A methionine on a short helix, flanked by valine and leucines, marked out the binding site on this adhesin from Chloroflexota. Beside that nonpolar patch lay a set of strands and a C-terminal tail carrying a glutamate. The binder was a nanobody of 122 residues, numbered here sequentially rather than by an antibody scheme.

Target sequence: MIKVTERAREELKKILSDNTDNPEESLRLAATAQGQLGLAIDVELPGDQVVEHEGSKVLLVQEELAVMLLGITLDVEDAPEGPRLIIISEP

Starting nanobody: QVQLQESGGGLVQAGGSLRLSCAASGTIYPINYMGWYRQAPGKERELVAGISRGGRTGYADSVKGRFTISRDNAKNTVYLQMNSLKPEDTAVYYCAVLEPPESGKLDIRIYWGQGTQVTVSS

Modelled complex:
């Protein structure tokens, strides 16, 4: 199960609302074959880990990816161009 | 460059047991995730089990209660104890590890082993 900080949940909700009005859609965290992580608009599938913020489903993670990301935290860092999603591994 | 050495595969009768090992070397960073995947001929590679450095585990439903994943962080080695083996467990088993991401990036670095054959006869 991936950990998602409060700051990251807030940022995911903003990104979601900026990209869709459909209440059944959420952001999906996906990995490329090269290991880059990205976000796409998708609908929940059976087995997804679902992250909620203030009653909204803001992030979906496929079960196999969620296992690979055990011990990883999704967080936000401040950057000149605005908040940026980052990942942090457990100590 | 992380290098993975898998061992422990082989031929076993249904109901039997095998223990797989995978040792990771070639890194100065702690390995975060270690896991086992399998691929039968003509099928997609699928998750079997995974374990974090802190000991959190995840299992595919098809192996829960029969397989146990564990790791030795001092040796950077992951183990898969496979009990009550069935013919449908026959596959090439791959070790995978994830190095920690570089700070401030949404990148993961995944390394795959070459695979070890497990064959379960009826």
């Amino acid at each position: 199960m991936i950990k998602v900080t409060e700051r990251a949940r807030e940022e995911l909700k903003k990104i979601l609302s900026d990209n869709t009005d459909n209440p059944e859609e959420s952001l999906r965290l996906a990995a490329t074959a090269q290991g880059q992580l990205g976000l796409a608009i998708d609908v929940e599938l059976p087995g997804d880990q679902v992250v909620e913020h203030e009653g909204s489903k803001v992030l979906l993670v496929q079960e196999e990816l969620a296992v690979m990301l055990l011990g990883i935290t999704l967080d936000v860092e401040d950057a000149p161009e605005g908040p940026r999603l980052i990942i942090i591994s457990e100590p | 460059q992380v290098q993975l050495q898998e061992s422990g595969g082989g031929l076993v009768q249904a109901g039997g047991s095998l223990r797989l090992s995978c040792a990771a070397s070639g890194t100065i960073y702690p390995i975060n995730y270690m896991g086992w995947y399998r691929q039968a001929p003509g099928k997609e590679r699928e998750l079997v089990a995974g374990i974090s450095r802190g000991g959190r585990t995840g299992y595919a439903d098809s192996v829960k209660g029969r397989f146990t994943i564990s790791r030795d962080n001092a040796k950077n080695t992951v183990y898969l104890q496979m009990n009550s083996l069935k013919p449908e467990d026959t596959a090439v088993y791959y070790c995978a590890v994830l190095e920690p991401p570089e700070s401030g990036k949404l990148d993961i670095r995944i390394y795959w082993g070459q695979g070890t054959q497990v064959t379960v006869s009826s």

All structures and binding effects described here came from prediction, and none was measured. In the starting model, the nanobody's Tyr33 and Ile110 met that methionine, the target's Met68. CDR2 reached the target's Leu70 and Glu90, while CDR3 ran along its strands. Each mutant was made from the running best, initially this design, and compared with it.

Ile108 to Lys, in CDR3, was examined first, and predicted binding was diminished. The isoleucine had rested against the target's Gly35, Leu37 and Leu69, sharing a backbone hydrogen bond with Gly35. The mutant could not be placed reliably, probably because this nonpolar site offered nothing to compensate a charge.

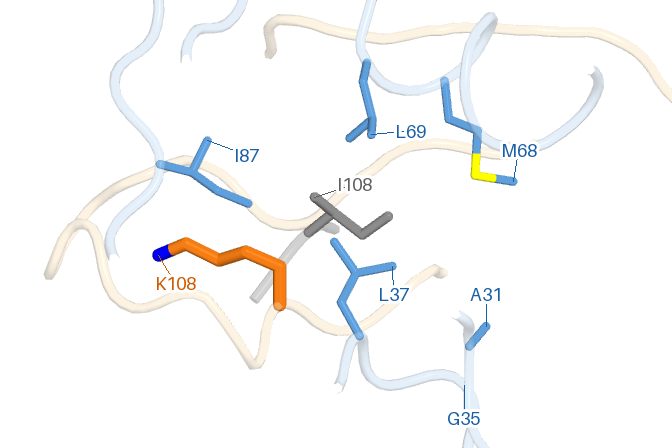
Ile108 to Lys near the target's Gly35, Leu37 and Leu69, with the old side chain gray, the new one orange and target residues blue. Each close-up shows one of several predicted models, with close polar atoms joined by dashes; the description keeps to bonds found in a majority of the models.

The model suggested that Arg56 to Tyr with Leu106 to Val lowered affinity. Arg56, in CDR2, had sat near the like charge of the target's Lys3. Leu106, in CDR3, had touched the target's Leu85 and Ile86 and paired its backbone with Leu37. Shortening it may have cost packing, but no dependable pose emerged and the two effects could not be separated.

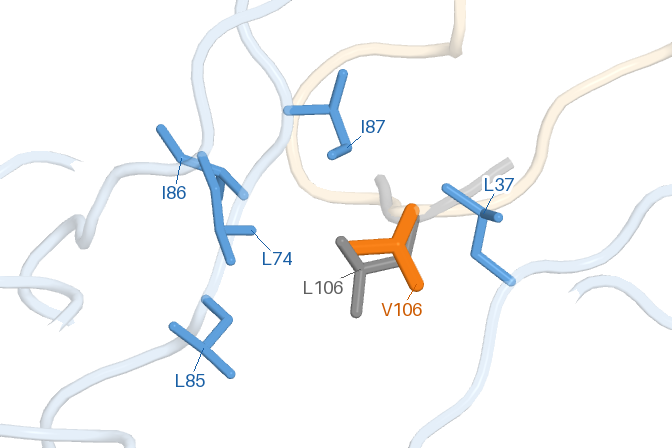
Leu106 to Val among the target's Leu37, Leu85 and Ile86.

Computed binding was essentially unaltered for Lys105 to Arg. This CDR3 lysine had only grazed the target's Ile86 and Ile87. The arginine approached the target's Arg84, a repulsion that may have offset small packing gains elsewhere.

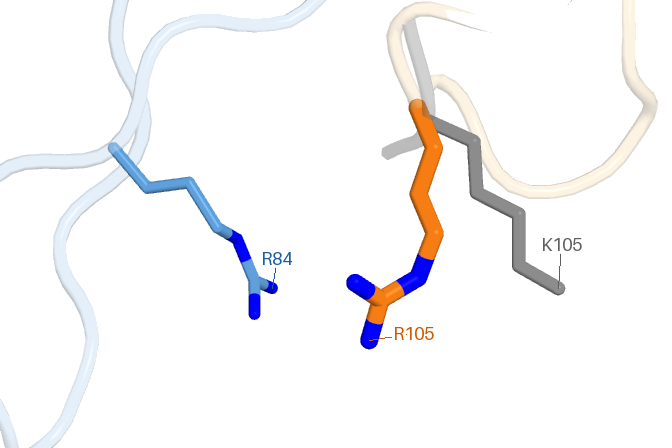
Lys105 to Arg beside the target's Arg84.

When Tyr33 to Glu was combined with Arg53 to Ala, predicted binding was greatly diminished, with no credible pose. The CDR1 tyrosine had covered the target's Val67 and Met68, a poor setting for a carboxylate. The CDR2 arginine had lain along the target's Glu90 and hydrogen-bonded to the backbone of Pro91. Either loss could have been responsible.

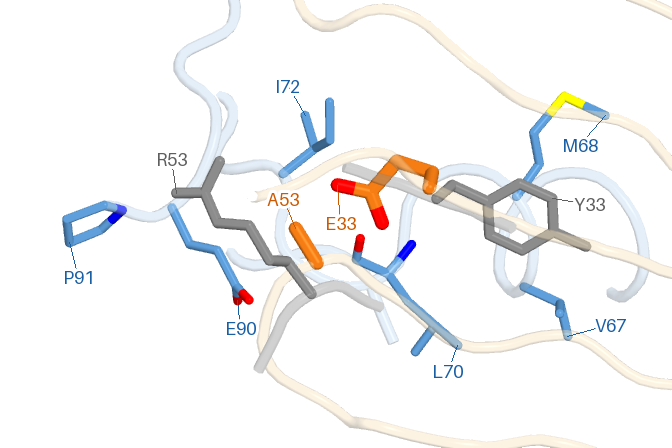
Tyr33 to Glu and Arg53 to Ala, laid onto the earlier pose, near the target's Val67, Met68, Glu90 and Pro91.

Tyr33 to Ser with Leu98 to Lys left modelled affinity far lower. Serine removed the aromatic ring from the target's helix, while lysine put a charge where CDR3 had brushed the target's Met68 and Ile72. The pose became uncertain, plausibly because both substitutions made a hydrophobic contact surface polar.

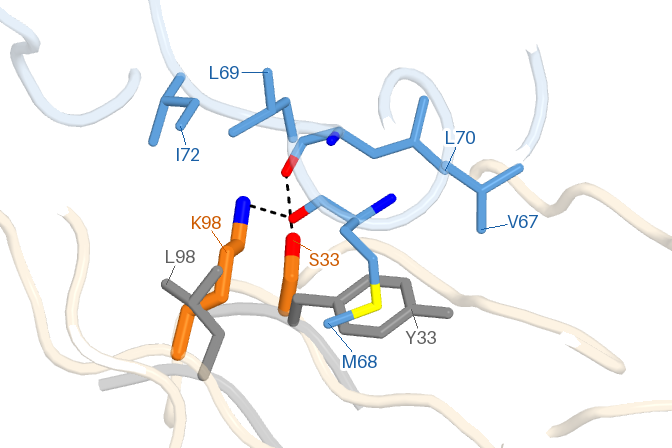
Tyr33 to Ser and Leu98 to Lys near the target's Val67, Met68 and Ile72.

Tighter binding was computed for Gly58 to Ala, in CDR2, which became the running best. Both residues made only glancing contact with the target's Val67 and Leu70, so the gain had no clear local cause. Elsewhere, the nanobody's Asn32, Leu98 and Leu106 gained contacts with the target's Ile72, Met68 and Ile87, respectively, while framework Leu47 let go of the target's Glu64. The methyl group may have steadied the backbone.

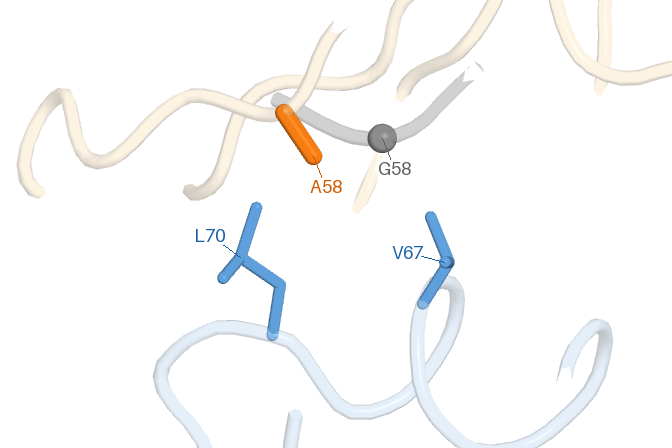
Gly58 to Ala beside the target's Val67 and Leu70.

Gly55 to Leu was examined, and predicted binding was unaffected. Neither residue at this CDR2 position made lasting contact with the target, so the added hydrophobic bulk apparently had nothing to cover.

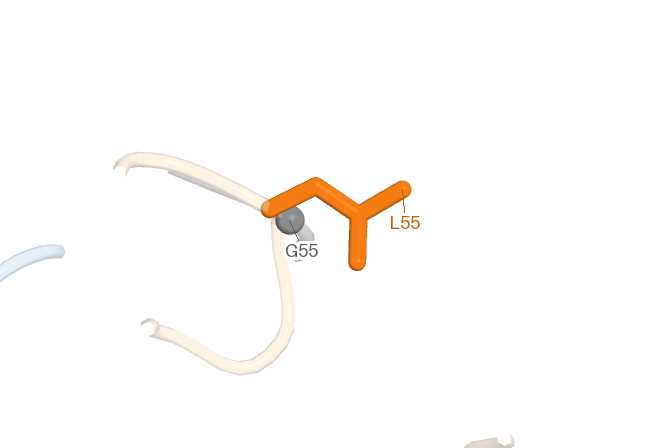
Gly55 to Leu, with no target residue close enough to be drawn.

The model suggested that Ile51 to Asp left affinity far lower, and gave no trustworthy pose. The isoleucine had scarcely reached the target's Leu70. This position usually faces into the nanobody's core, where a charge could have disturbed the base of CDR2.

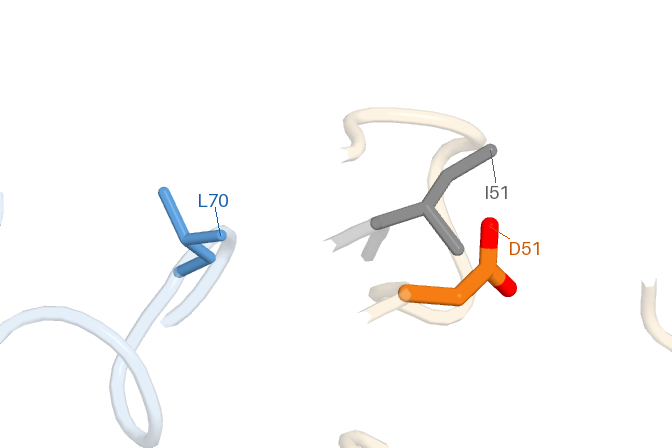
Ile51 to Asp near the target's Leu70.

Computed binding held steady for Arg109 to Ser, in CDR3. A hydrogen bond to the backbone of the target's Gln34 gave way to a faint contact with Gly35, while the nanobody's Arg56 gained a salt bridge to the target's Glu90. The lost bond was apparently dispensable or compensated.

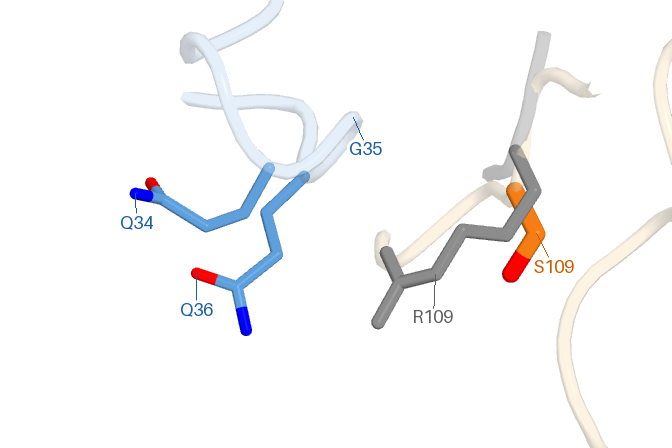
Arg109 to Ser by the target's Gln34, Gly35 and Gln36.

Ile51 to Asn had no clear effect on predicted binding. Contact with the target's Leu70 remained marginal, and the nanobody's Arg53 lost hydrogen bonds to the target's tail as Arg56 gained a salt bridge there. Since asparagine resembles aspartate in size, charge was the likelier cause of the earlier drop.

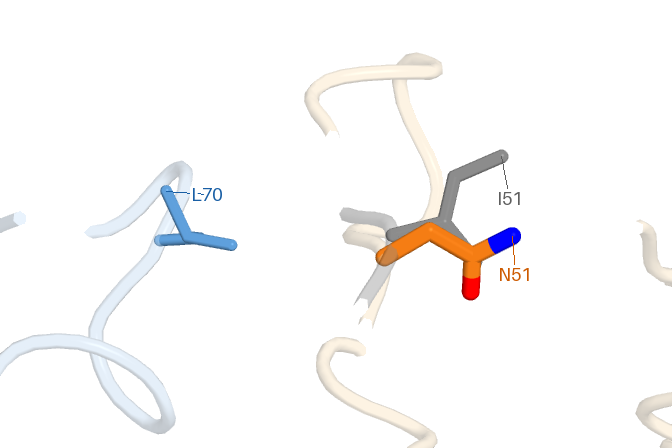
Ile51 to Asn near the target's Leu70.

In the model, Gly54 to Ser left affinity where it was. This CDR2 residue kept its backbone hydrogen bond to the target's Glu90 and added one from its hydroxyl. Exposed hydrogen bonds compete with water, which may explain the lack of benefit.

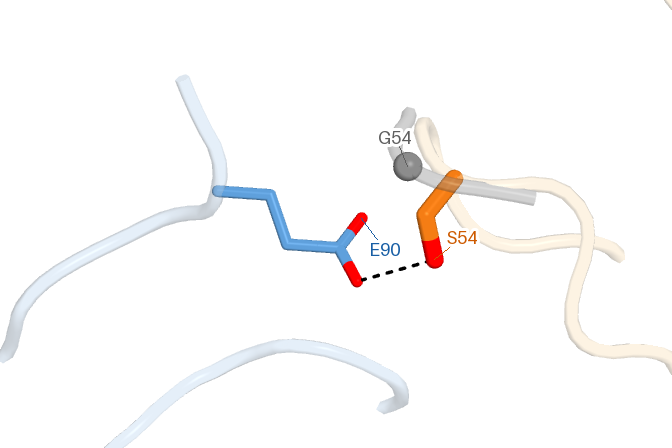
Gly54 to Ser beside the target's Glu90.

Lys105 to Arg, now in the presence of Ala58, again gave unaltered computed binding. Both residues merely skimmed the target's Ile87, suggesting that either positive side chain served equally well.

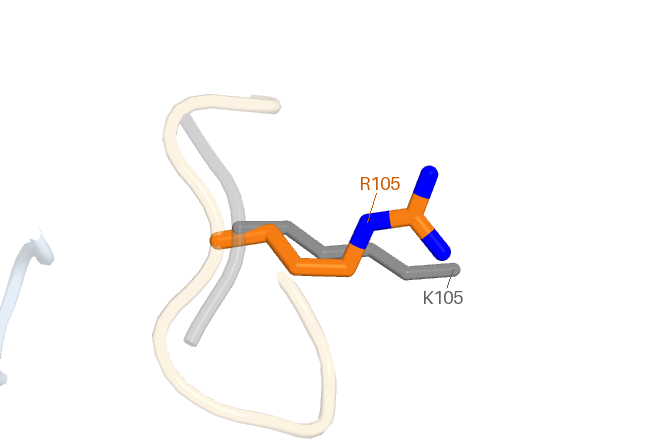
Lys105 to Arg, with no target residue close enough to be drawn.

With Arg56 to Glu, predicted binding was enhanced, and this mutant became the running best. Arginine had faced the target's Lys3 with a like charge, whereas glutamate formed a salt bridge to it and also lay against Leu70. Relief of repulsion and the added packing probably both helped.

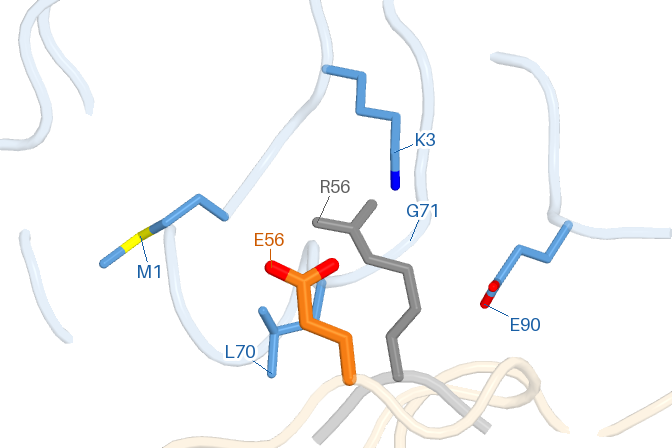
Arg56 to Glu among the target's Lys3, Leu70 and Glu90.

The model suggested that Ile108 to Val left affinity about the same. Valine gave up side-chain contact with the target's Gly35 but kept the backbone bond to it and still touched Leu37. The missing carbon seemed to matter little.

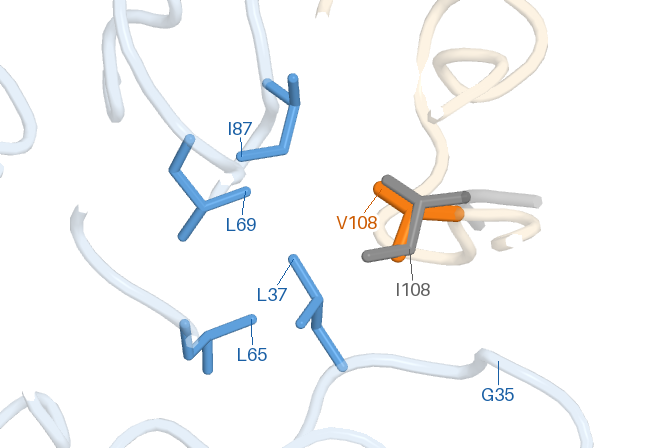
Ile108 to Val near the target's Gly35 and Leu37.

Much tighter binding was computed for Ile108 to Ala, which became the running best. Residue 108 switched its backbone partner from the target's Gly35 to Leu37, displacing the nanobody's Leu106. That leucine now reached the target's Leu39, while Lys105 paired its backbone with the target's Ile87 and Asp107 hydrogen-bonded to the target's Gln36. The small, unbranched side chain apparently let CDR3 slide into a better register along the strands.

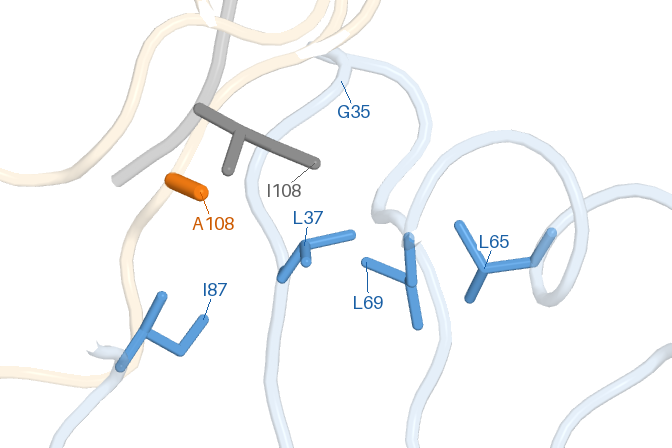
Ile108 to Ala near the target's Gly35 and Leu37.

Ile28 to Lys with Leu106 to Met enhanced predicted binding, and both were carried forward. Position 28, in CDR1, had no stable target contact before or after. Met106 kept the leucine's contacts with the target's Leu39 and Ile87 and added Leu85 and Ile86. A long, flexible side chain plausibly filled this hydrophobic pocket better, although neither substitution was tested alone.

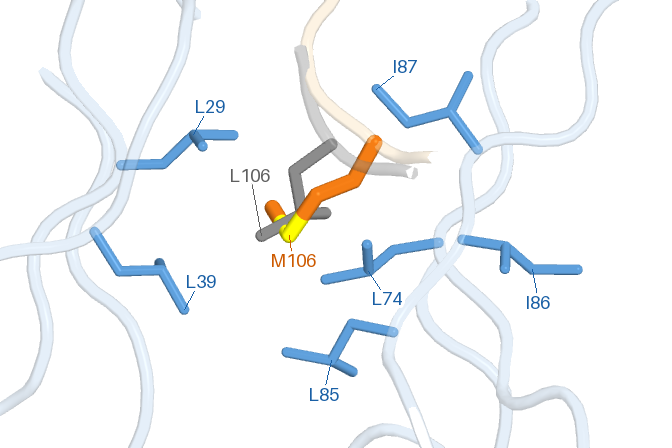
Leu106 to Met among the target's Leu39, Leu85, Ile86 and Ile87.

The model suggested that Ala108 to Val left affinity far lower. The old register returned, with Val108 bonded to the target's Gly35 and Met106 to the target's Leu37. The nanobody's Gly104 and Lys105 lost their backbone bonds to the target's Arg84 and Ile87, respectively. This reversal supported the inference that the newer register had no room for a branched residue at 108.

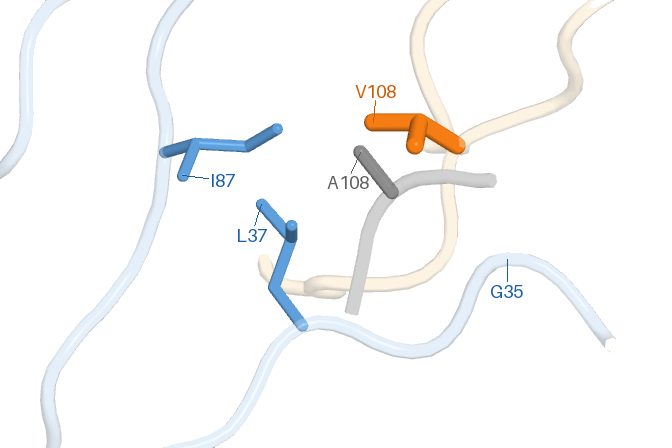
Ala108 to Val by the target's Gly35, Leu37 and Ile87.

Much weaker binding was computed for Ile110 to His, in CDR3. Histidine kept the backbone bond to the target's Gly35 and the contact with Met68, but the nanobody's Leu98 lost touch with that methionine, and Met106 with the target's Leu39. The flat, polar ring probably fitted the nonpolar surface poorly and unsettled the loop.

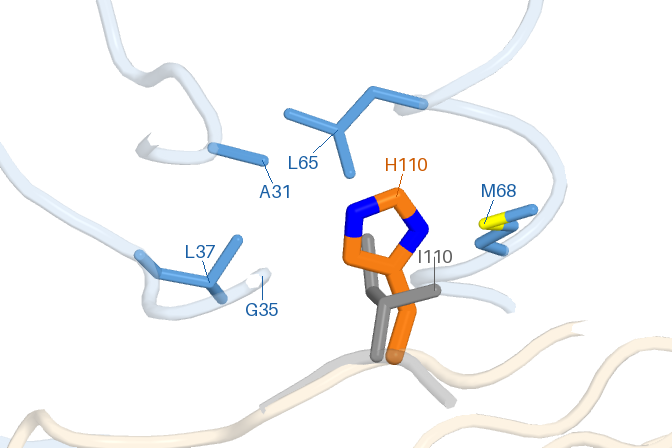
Ile110 to His near the target's Gly35 and Met68.

Leu98 to Met was examined, and predicted binding was diminished. Leucine had leaned on the target's Met68, whereas methionine also reached Leu37 and Leu69. These wider contacts did not explain the loss.

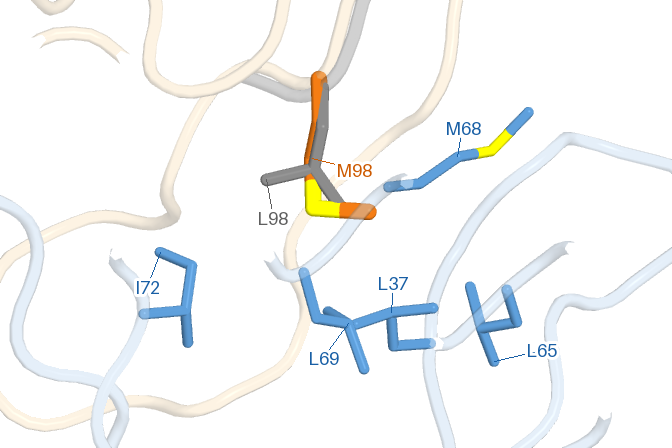
Leu98 to Met among the target's Leu37, Met68 and Leu69.

The best design overall therefore carried Ile28 to Lys, Arg56 to Glu, Gly58 to Ala, Leu106 to Met and Ile108 to Ala. It was predicted to bind far better than the starting nanobody, with a confidently modelled interface.

Final nanobody: QVQLQESGGGLVQAGGSLRLSCAASGTKYPINYMGWYRQAPGKERELVAGISRGGETAYADSVKGRFTISRDNAKNTVYLQMNSLKPEDTAVYYCAVLEPPESGKMDARIYWGQGTQVTVSS

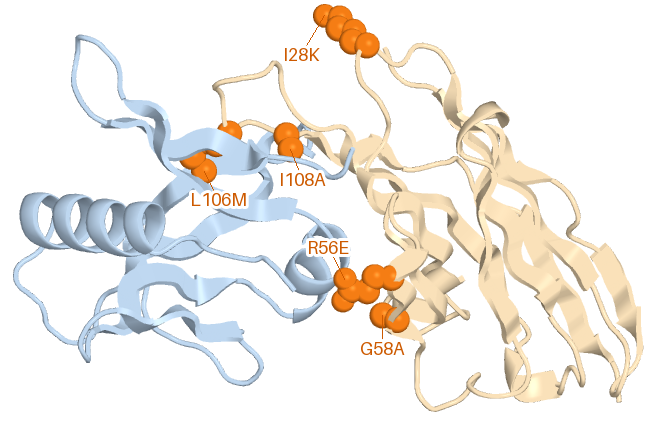
The final complex, with the target pale blue, the nanobody pale orange and side chains that differ from the start as orange spheres.

Taken together, the predictions favored a binder that surrounded the target's Met68 and neighbouring helix with hydrophobic side chains, here Tyr33, Leu98 and Ile110. They favored CDR3 backbone pairing from binder positions 105, 108 and 110 to the target's Ile87, Leu37 and Gly35, with a small alanine at 108 and a long nonpolar residue at 106. In CDR2, they preferred alanine to glycine at 58 and glutamate to arginine at 56, although the salt bridge to the target's Lys3 was not evident in the final model. Binder residues 52 to 54 held the target's Glu90 through hydrogen bonds.

The substitutions tried at binder positions 54, 55, 105 and 109 made little predicted difference. The models disfavored charged or branched residues at 108, aspartate at 51, histidine at 110 and methionine at 98, as well as both double mutants that removed Tyr33.